# Binder notes: a two-helix minibinder on a TetR family regulator

The surface covered here is a mostly greasy patch on a TetR family transcriptional regulator, possibly one domain of it, built largely from helices and edged with charged residues and histidines. TetR family proteins typically bind DNA and control transcription. The binder is a 64-residue minibinder that lays two helices over the patch. All structures and outcomes below are computed, so experiments could show different effects on binding.

Target sequence: MLYRSAEQLELQLAAQPEACRRFSHPATQALRTHVTMLLRQIVPEADCELLAQTLLASLDPALIHHLTRQRHMPMARLESAWVDLVARVTRTRPPV

Starting binder sequence: MSRATAVSFLADAIKAILRIVASLLDEGVEDEEEFLSELLRRYARFLRRQLRRARRRRRRRRRR

Folding the sequences together gives this model.
């Protein structure tokens, strides 16, 4: 039931080679690759790999567990928040 | 693929991941390997659904 603390560390895997077991886990890499590919189609000028890592880090199971179980937030509210986050990270850089 | 369609796809992808994580927590999946494997498996199912939607949208919008 409880979130695993190692999943919180997945965002730090790029900075922590010793924890490569999680970083090299096929499922983690596949999700990151797919989100990176989507971001590249939208904001190719951005650091899409890092953006994907931060987006996926925000989906931390411990955070989601806390928000839903201890704060009693409905899933629709969480979905709206993450949709808003997506809109903000995919905003096209204004022409200069 | 149009940029607006790609943004909508990404938003749907993030929502899918959020819902899957919440569902696996609710199901009591404690094993990290099982959790990640199921997450990917369910995400692949989401991608198959989106491919059907993309084919319908392709008929209406310009192709890339």
């Amino acid at each position: 039931m409880l979130y695993r603390s190692a999943e919180q560390l997945e965002l730090q895997l790029a900075a922590q080679p010793e924890a490569c077991r999680r970083f090299s886990h096929p499922a983690t890499q596949a999700l990151r690759t797919h989100v990176t590919m989507l971001l590249r189609q939208i904001v190719p000028e951005a650091d899409c790999e890092l953006l994907a890592q931060t987006l996926l880090a925000s989906l931390d199971p411990a955070l989601i567990h806390h928000l839903t179980r201890q704060r009693h937030m409905p899933m629709a509210r969480l979905e709206s928040a993450w949709v808003d986050l997506v809109a903000r990270v995919t905003r096209t850089r204004p022409p200069v | 693929m149009s940029r607006a369609t790609a943004v909508s796809f990404l938003a749907d992808a993030i929502k899918a991941i959020l819902r899957i994580v919440a569902s696996l927590l609710d199901e009591g999946v404690e094993d990290e390997e099982e959790f990640l494997s199921e997450l990917l498996r369910r995400y692949a199912r989401f991608l198959r659904r989106q491919l059907r939607r993309a084919r319908r949208r392709r008929r209406r919008r310009r192709r890339r």

In the starting model, binder helix 1 ran along the greasy center. Its Leu10, Ile14, Ile17 and Leu18 packed among target residues that included Leu38, Ile42, Leu59 and Trp82. Arg19 formed a salt bridge with target Glu79. Helix 2 covered the neighboring edge, where Glu32 paired with target Arg22, Phe35 packed on Pro61, and Tyr43 lay against Leu31 and His34. Each round below tested its replacements on the best design so far.

## 1. K15L and L18P

The thing to know about K15L with L18P is that the pair was predicted to weaken the interaction with the target by a large margin, so the starting design remained the best design so far. Both residues sit mid-helix 1. Leu15 kept the contacts Lys15 had made with target Glu79 and Val83. Leu18 had packed on Leu59, Ile64, Met75, Leu78 and Glu79, whereas Pro18 reached only Leu59 and Trp82. Proline fits poorly inside a helix, which probably contributed, although the round did not separate the two changes.

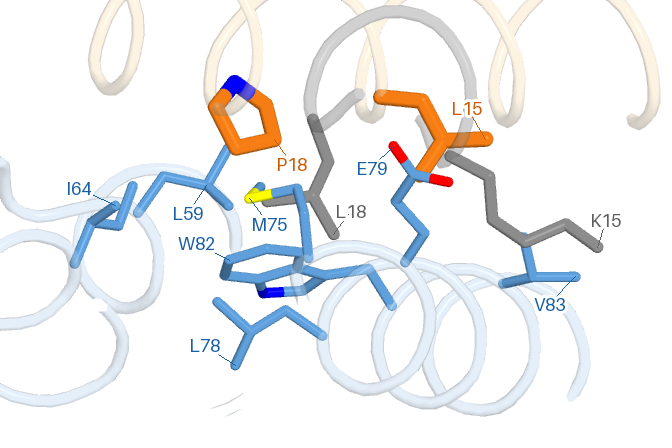
Close-up of K15L and L18P, with the old side chains in gray, the new ones in orange and target residues, including Leu59, Met75 and Trp82, in blue. Throughout, dashed lines are the polar contacts of just the one model drawn; the text goes by what most predictions agree on, which may be fewer bonds.

## 2. L25A and E32H

The L25A and E32H variant's engagement with the target was predicted to remain about steady, and neither replacement was carried forward. Leu25, near the end of helix 1, had packed on target Pro61, Ile64 and His65; Ala25 kept only His65. At the start of helix 2, Glu32 had a salt bridge with target Arg22, while His32 merely packed against it. Histidine lacks glutamate's negative charge, which probably explains the lost salt bridge. Elsewhere, Arg3 gained a hydrogen bond to the backbone of Ile42, a possible offset.

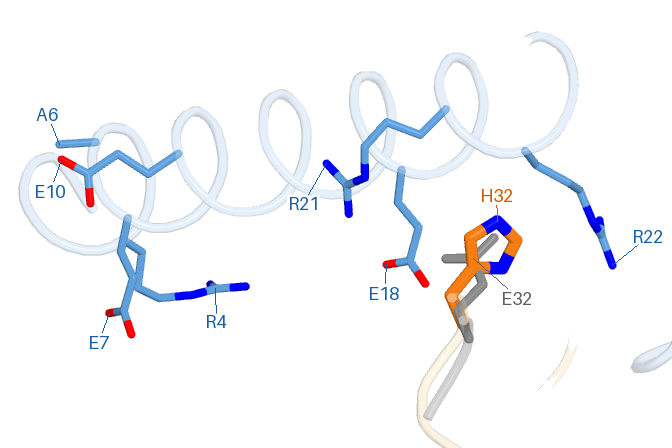
Close-up of E32H, with target residues including Glu18, Arg21 and Arg22.

## 3. L18G and S37R

By the model's reckoning, the variant with L18G and S37R was a stronger binder than the best design so far, and it took over that title. The listed contacts do not explain why. Leu18 had packed on five target residues, yet Gly18, with no side chain, only grazed Leu59, Ile64, Met75 and Trp82. On helix 2, Ser37 had no steady contact and Arg37 came only lightly near His25. Small gains appeared elsewhere: Arg3 hydrogen-bonded to the backbone of Ile42, and Ile14 reached Val35. Relief of crowding at position 18 is possible, but the credit cannot be divided.

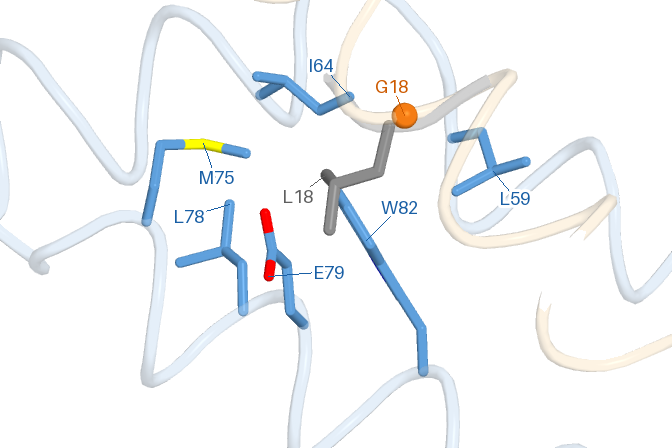
Close-up of L18G, with target residues including Leu59, Ile64, Met75 and Trp82.

## 4. L10K, E33L and L36Q

The thing to know about L10K, E33L and L36Q together is that they were predicted to weaken the interaction with the target, and all three were dropped. Leu10 of helix 1 had sat among target Leu38, Leu39, Ile42 and Val86; Lys10 packed on Leu38, Gln41 and Ile42. On helix 2, Glu33 lost its hydrogen bond to His25 on becoming leucine, and residue 36 exchanged Arg22 and His25 for Ala27. The binder also shifted, and Arg3 lost its contacts with Ile42 and the backbone of Thr90. A charged lysine probably suits the greasy pocket less well than leucine, though the other changes may share the blame.

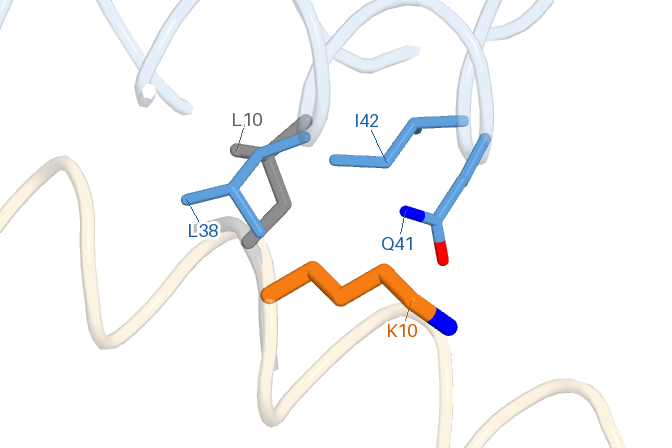
Close-up of L10K, with the old binder laid onto the new pose and target residues Leu38, Gln41 and Ile42 drawn.

## 5. Y43F and Q50L

The Y43F and Q50L variant's engagement with the target was predicted to fade, so the best design so far was kept. Tyr43, on helix 2, had packed on target Leu31 and His34 and hydrogen-bonded to His34. Phe43 kept the packing but, without a hydroxyl, could not keep the hydrogen bond. Residue 50 had no steady target contact before or after. Phe9, Ile14 and Ile17 on helix 1 each lost a contact too, so the missing hydroxyl may be only part of the story.

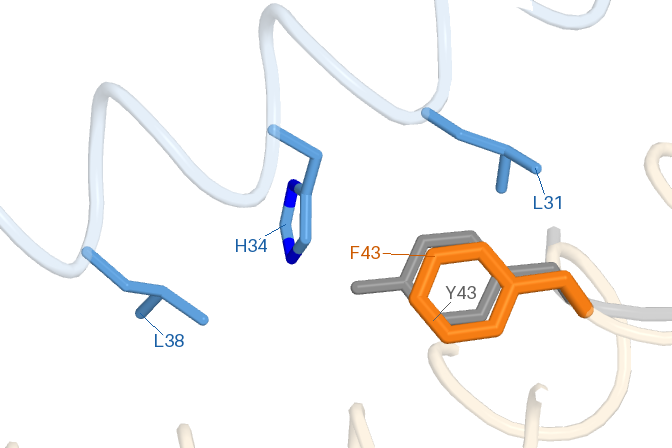
Close-up of Y43F, with target residues Leu31, His34 and Leu38.

## 6. V21I, E33D and L51F

By the model's reckoning, the variant with V21I, E33D and L51F was about as good a binder as the best design so far, which stayed in place. Val21, toward the end of helix 1, had packed on target Pro61 and Ile64, and Ile21 added Leu59. Asp33 kept the hydrogen bond to His25, and residue 51 had no steady contact in either form. These are conservative swaps: isoleucine remains greasy and aspartate remains acidic, which probably accounts for the small effect.

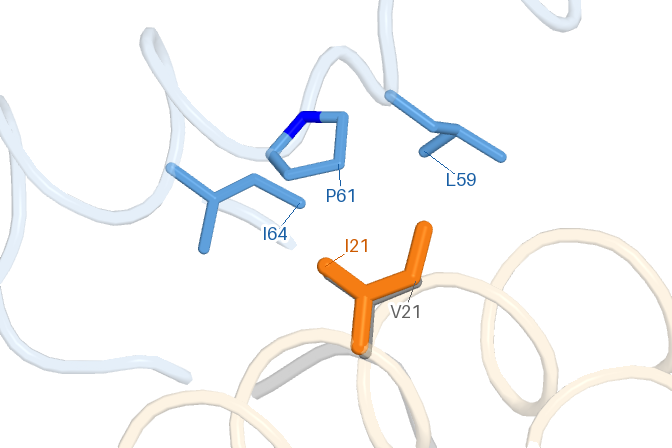
Close-up of V21I, with target residues Leu59, Pro61 and Ile64.

## 7. D12E, R45P and R57E

The thing to know about D12E, R45P and R57E together is that they were predicted to strengthen the interaction with the target, and the variant became the best design so far. None of the three positions, one on helix 1 and two on helix 2, had a steady target contact before or after. Gln50 gained a hydrogen bond to target His34, but Arg3 lost one to the backbone of Ile42, while Ile14 lost Val35 and Leu40 lost Leu31. The contacts therefore do not account for the gain. R45P and R57E do trim positive charge from an arginine-rich helix, which may matter indirectly.

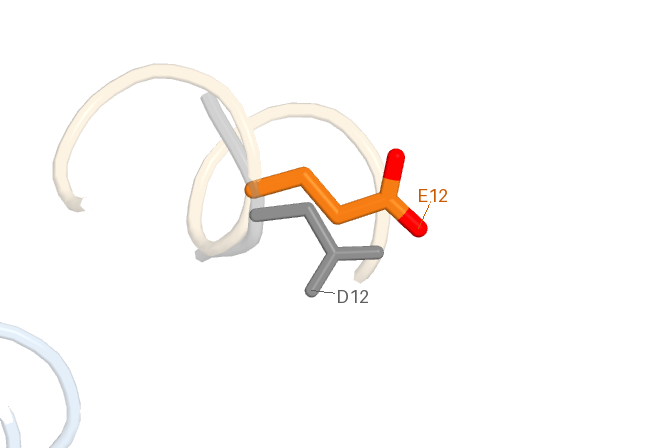
Close-up of D12E, with no target residue close enough to be drawn.

## 8. V21I and L47R

The V21I and L47R variant's engagement with the target was predicted to remain about steady, and the replacements were not adopted. Ile21 again packed on target Leu59 as well as on the Pro61 and Ile64 that Val21 had touched. On helix 2, Arg47 packed on His34 just as Leu47 had, and Tyr43 now packed there too. Arginine's long carbon chain can lie against a neighbor much as leucine does, which probably helps explain why the swap cost little.

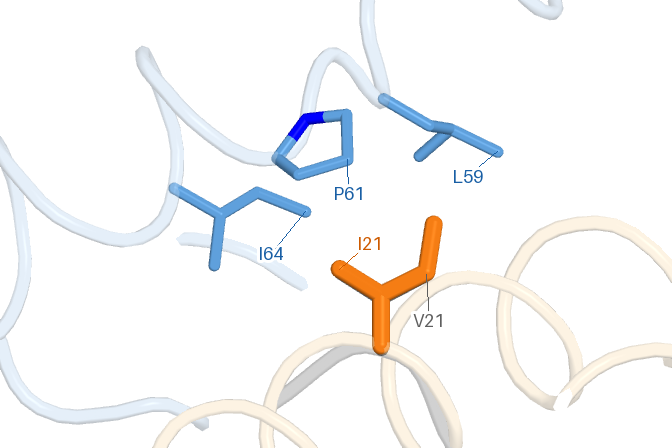
Close-up of V21I in this second pairing, with target residues Leu59, Pro61 and Ile64.

## 9. A13F and A22G

By the model's reckoning, the variant with A13F and A22G was a much weaker binder than the best design so far, which was retained. Both positions are on helix 1. Ala13 had only brushed target His34 and Leu38, while Phe13 packed on Leu31 and Val35. Ala22 had packed on Met75, and Gly22 hardly reached it. Gln50 also lost its hydrogen bond to His34. Added contacts at 13 did not translate into a better prediction; the large ring may have been hard to fit, but the loss at 22 is an equally open suspect.

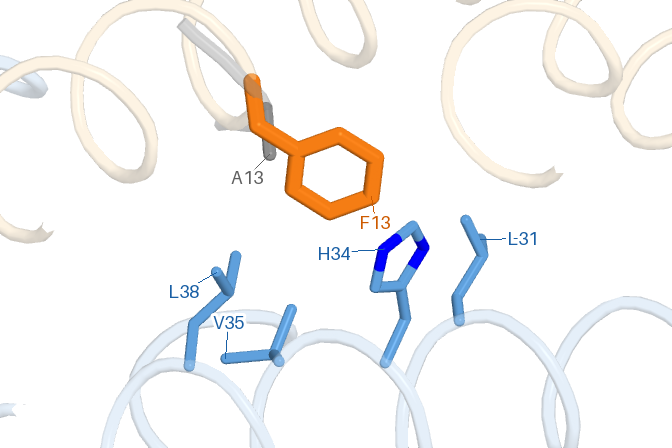
Close-up of A13F, with target residues Leu31, His34, Val35 and Leu38.

## 10. A11E, L25Q and Y43F

The thing to know about A11E, L25Q and Y43F together is that they were predicted to weaken the interaction with the target severely, and none was kept. Ala11 had lightly touched target Val86, while Glu11 packed on Val83. Leu25 had packed on Pro61, Ile64 and His65, but Gln25 lay on Arg69. Phe43 kept Leu31 and lost the hydrogen bond to His34. The binder adopted a different pose, so contacts are hard to compare one by one. Putting polar side chains at two sites facing greasy residues is a likely contributor.

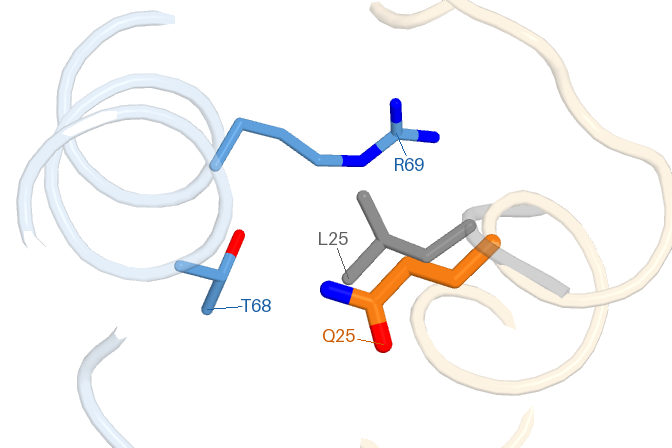
Close-up of L25Q, with the old binder laid onto the new pose and target residues Thr68 and Arg69 drawn.

## 11. A22V, D26E and Q50L

The A22V, D26E and Q50L variant's engagement with the target was predicted to fade sharply, leaving the best design so far unchanged. Val22 still packed on target Met75, as Ala22 had. At the end of helix 1, Asp26 had formed a salt bridge with Arg69, and Glu26 made no steady contact. On helix 2, Leu50 could not replace the hydrogen bond between Gln50 and His34. Two polar links vanished while valine added bulk at 22; the round cannot say which mattered most.

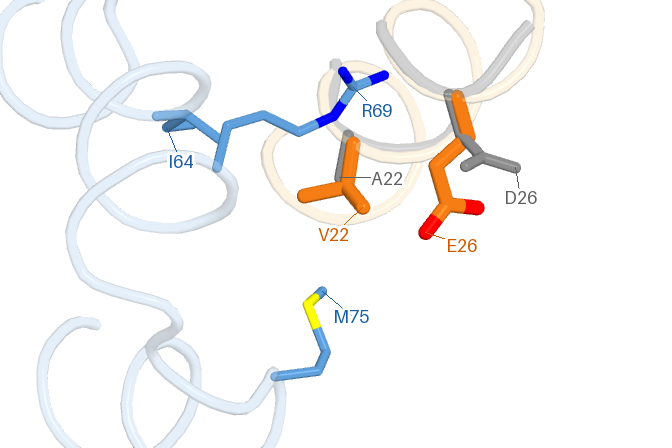
Close-up of A22V and D26E, with target residues Ile64, Arg69 and Met75.

## 12. V21I, D26E and Y43F

By the model's reckoning, the variant with V21I, D26E and Y43F was about as good a binder as the best design so far, and nothing was carried forward. Ile21 packed on target Pro61 and Ile64, just as Val21 had. Glu26 only grazed Arg69 where Asp26 had a salt bridge, and Phe43 kept Leu31 without the hydrogen bond to His34. Glu33 gained a salt bridge with Arg21, which may have offset some of this. At least in this combination, neither lost polar link looked essential.

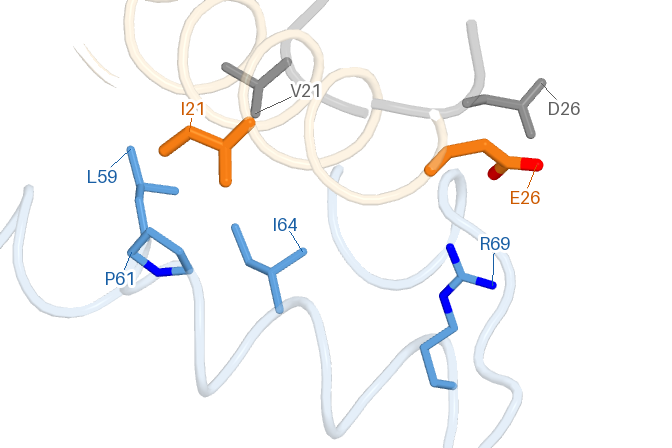
Close-up of V21I and D26E, with target residues Leu59, Pro61, Ile64 and Arg69.

## 13. V7E, A11S and F35W

The thing to know about V7E, A11S and F35W together is that they were predicted to weaken the interaction with the target, so they were set aside. Near the start of helix 1, Glu7 packed on target Ile42 as Val7 had. Ser11 touched Val83 and Val86 lightly, and on helix 2 Trp35 stayed on Pro61 like Phe35. The contact list hardly changed, so it does not explain the drop. A negative charge against greasy Ile42 is one plausible cost.

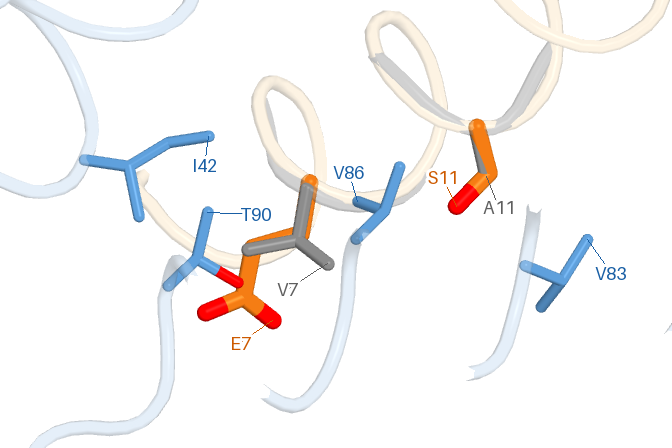
Close-up of V7E and A11S, with target residues Ile42, Val83, Val86 and Thr90.

## 14. F9L and L25M

The F9L and L25M variant's engagement with the target was predicted to fade, and the best design so far held its place. On helix 1, Phe9 had packed on target Leu38, while the smaller Leu9 barely reached it. Met25 kept Pro61 and His65 but lost Ile64. Helix 2 gained packing from Glu32 on Arg22 and from Phe46 on His34. Those gains apparently did not make up for the thinner greasy packing along helix 1.

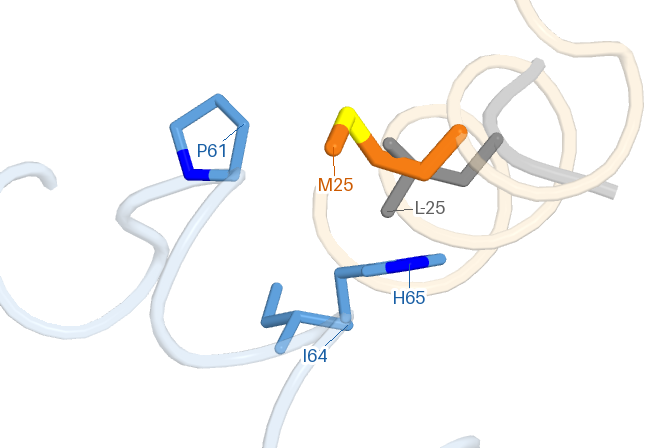
Close-up of L25M, with target residues Pro61, Ile64 and His65.

## 15. A6L, E32Y and L47Y

By the model's reckoning, the variant with A6L, E32Y and L47Y was a much weaker binder than the best design so far, and it was rejected. Leu6 added target Gln41 to the Ile42 contact of Ala6, and Tyr47 stayed on His34 as Leu47 had. Glu32 had packed on Cys20 and paired with Arg22, whereas Tyr32 packed on Glu18. Gln50 also lost its hydrogen bond to His34. Tyrosine cannot supply the negative charge that met Arg22, but with larger side chains at all three sites, the cause stays unresolved.

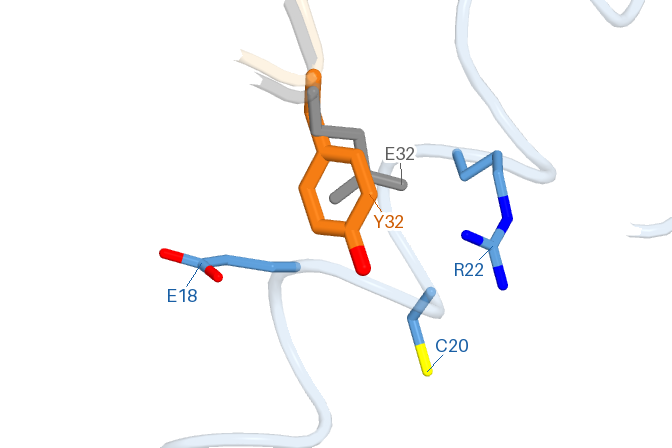
Close-up of E32Y, with target residues Glu18, Cys20 and Arg22.

## 16. E33D and L47R

The thing to know about E33D with L47R is that the pair was predicted to leave the interaction with the target about unchanged, so neither entered the best design so far. On helix 2, Asp33 kept the hydrogen bond to target His25, and Arg47 kept packing on His34. Tyr43 gained packing on His34 while Gln50 lost its hydrogen bond to the same residue. Aspartate preserves glutamate's charge, which probably helps explain the tolerance at 33.

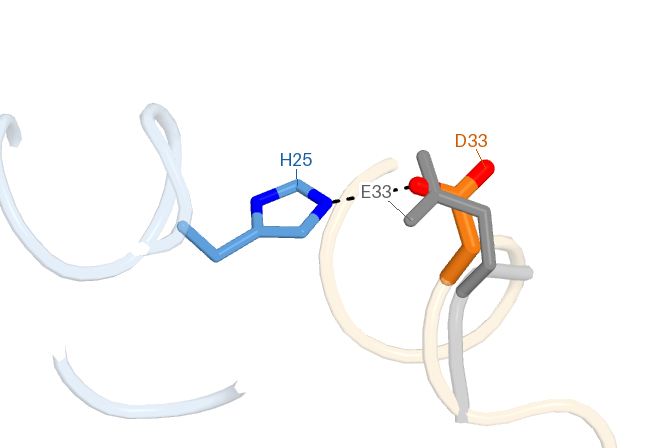
Close-up of E33D, with target residue His25.

## 17. R3F, L36E and Y43L

The R3F, L36E and Y43L variant's engagement with the target was predicted to fade greatly, and all three replacements were discarded. Arg3, at the start of helix 1, had packed on target Ile42 and Thr92 and hydrogen-bonded to the backbone of Thr90. On helix 2, Leu36 had packed on Arg22 and His25, and Tyr43 had packed on Leu31 and hydrogen-bonded to His34. The model could not place the new variant reliably, so its contacts cannot be read. Phenylalanine and leucine cannot make the side-chain hydrogen bonds of Arg3 and Tyr43, a possible part of the cost.

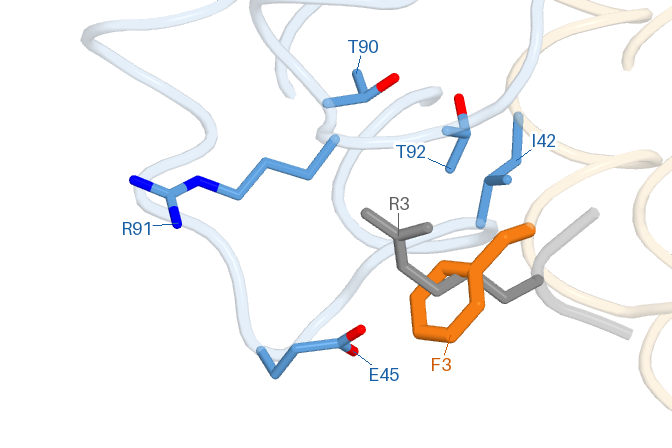
Close-up of R3F, with target residues including Ile42, Thr90 and Thr92.

## 18. M1R, L10F and L25A

By the model's reckoning, the variant with M1R, L10F and L25A was a much weaker binder than the best design so far, which was kept. Met1 had barely touched target Gln41, and Arg1 made no steady contact. Phe10 kept all of Leu10's partners and added Val35, Leu55 and Thr90. Ala25 kept His65 but lost Pro61 and Ile64. Ile14 lost Leu59, and Glu33 lost its hydrogen bond to His25. More contacts at position 10 did not bring a better prediction; the bulkier ring may have disturbed packing nearby.

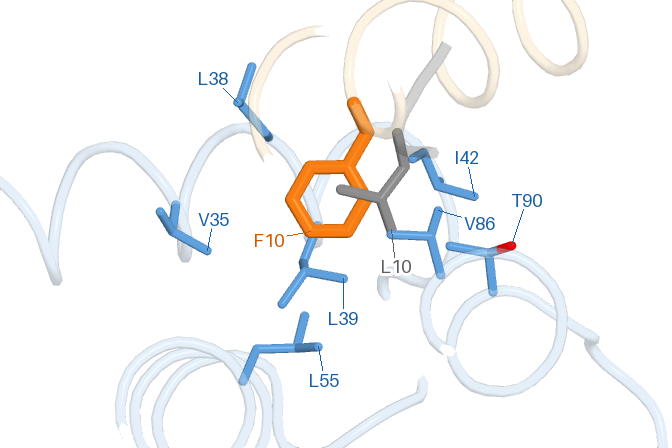
Close-up of L10F, with target residues including Val35, Leu38, Ile42 and Val86.

## 19. A6S and F35A

The thing to know about A6S with F35A is that the pair was predicted to weaken the interaction with the target strongly, so the best design so far stood. Ser6, on helix 1, still packed on target Ile42 as Ala6 had. On helix 2, Phe35 had packed on Pro61, but Ala35 made no steady contact. Losing that large aromatic side chain is the clearest change and a likely cause, although A6S was not tested separately.

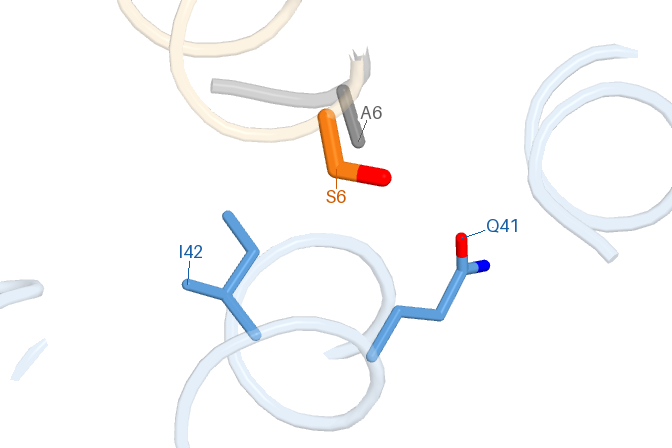
Close-up of A6S, with the old binder laid onto the new pose and target residues Gln41 and Ile42 drawn.

## The final design

The overall best was the variant from round 7, carrying D12E, L18G, S37R, R45P and R57E. It was predicted to bind far better than the starting design, and its modelled interface is confident.

Final binder sequence: MSRATAVSFLAEAIKAIGRIVASLLDEGVEDEEEFLRELLRRYAPFLRRQLRRARRERRRRRRR

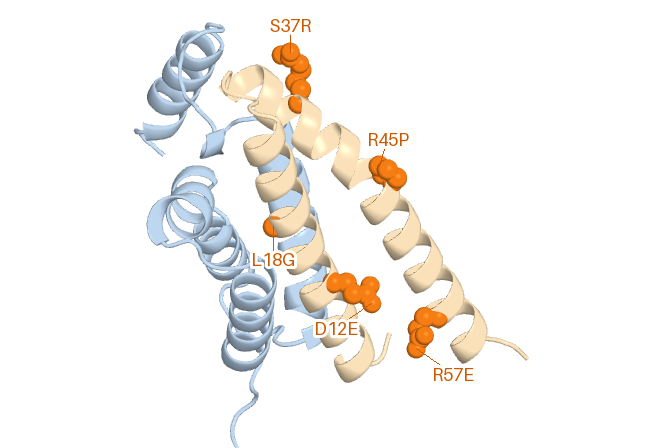
The whole final complex, with the target in pale blue, the binder in pale orange and the side chains that differ from the start as orange spheres.

## What this target wants from a binder

The predictions favor a greasy helix 1 lying along target Leu38, Ile42, Leu59 and Val86. Leucine looks best at position 10, since lysine and phenylalanine both appeared in weaker variants, though always with other changes. Phe9 and Val7 are also worth keeping on the same cautious grounds. Position 21 accepts valine or isoleucine equally well. Position 25 is less clear: alanine was tolerated once but not in another combination, while glutamine and methionine came with losses.

Small residues seem to suit positions 6, 13 and 22, where every replacement tried sat in a much weaker variant. Glycine at 18 came with a gain and proline with a large loss, so that site favors little bulk without proline's constraint.

At the edges, matching polar groups look useful but not uniformly essential. Arg3 and Arg19 are sensible to keep, as is an acid at 33 facing His25, where aspartate serves as well as glutamate. The predictions tolerated the loss of Asp26's salt bridge and Tyr43's hydrogen bond in one combination, and of Glu32's salt bridge in another. On helix 2, a large aromatic at 35 and leucine at 36 are the safer choices, while 47 accepts leucine or arginine.

The main things to avoid are charge in the greasy center, extra bulk at the small positions, and the assumption that more contacts mean a better predicted binder. Both improvements came without a clear explanation in the contacts.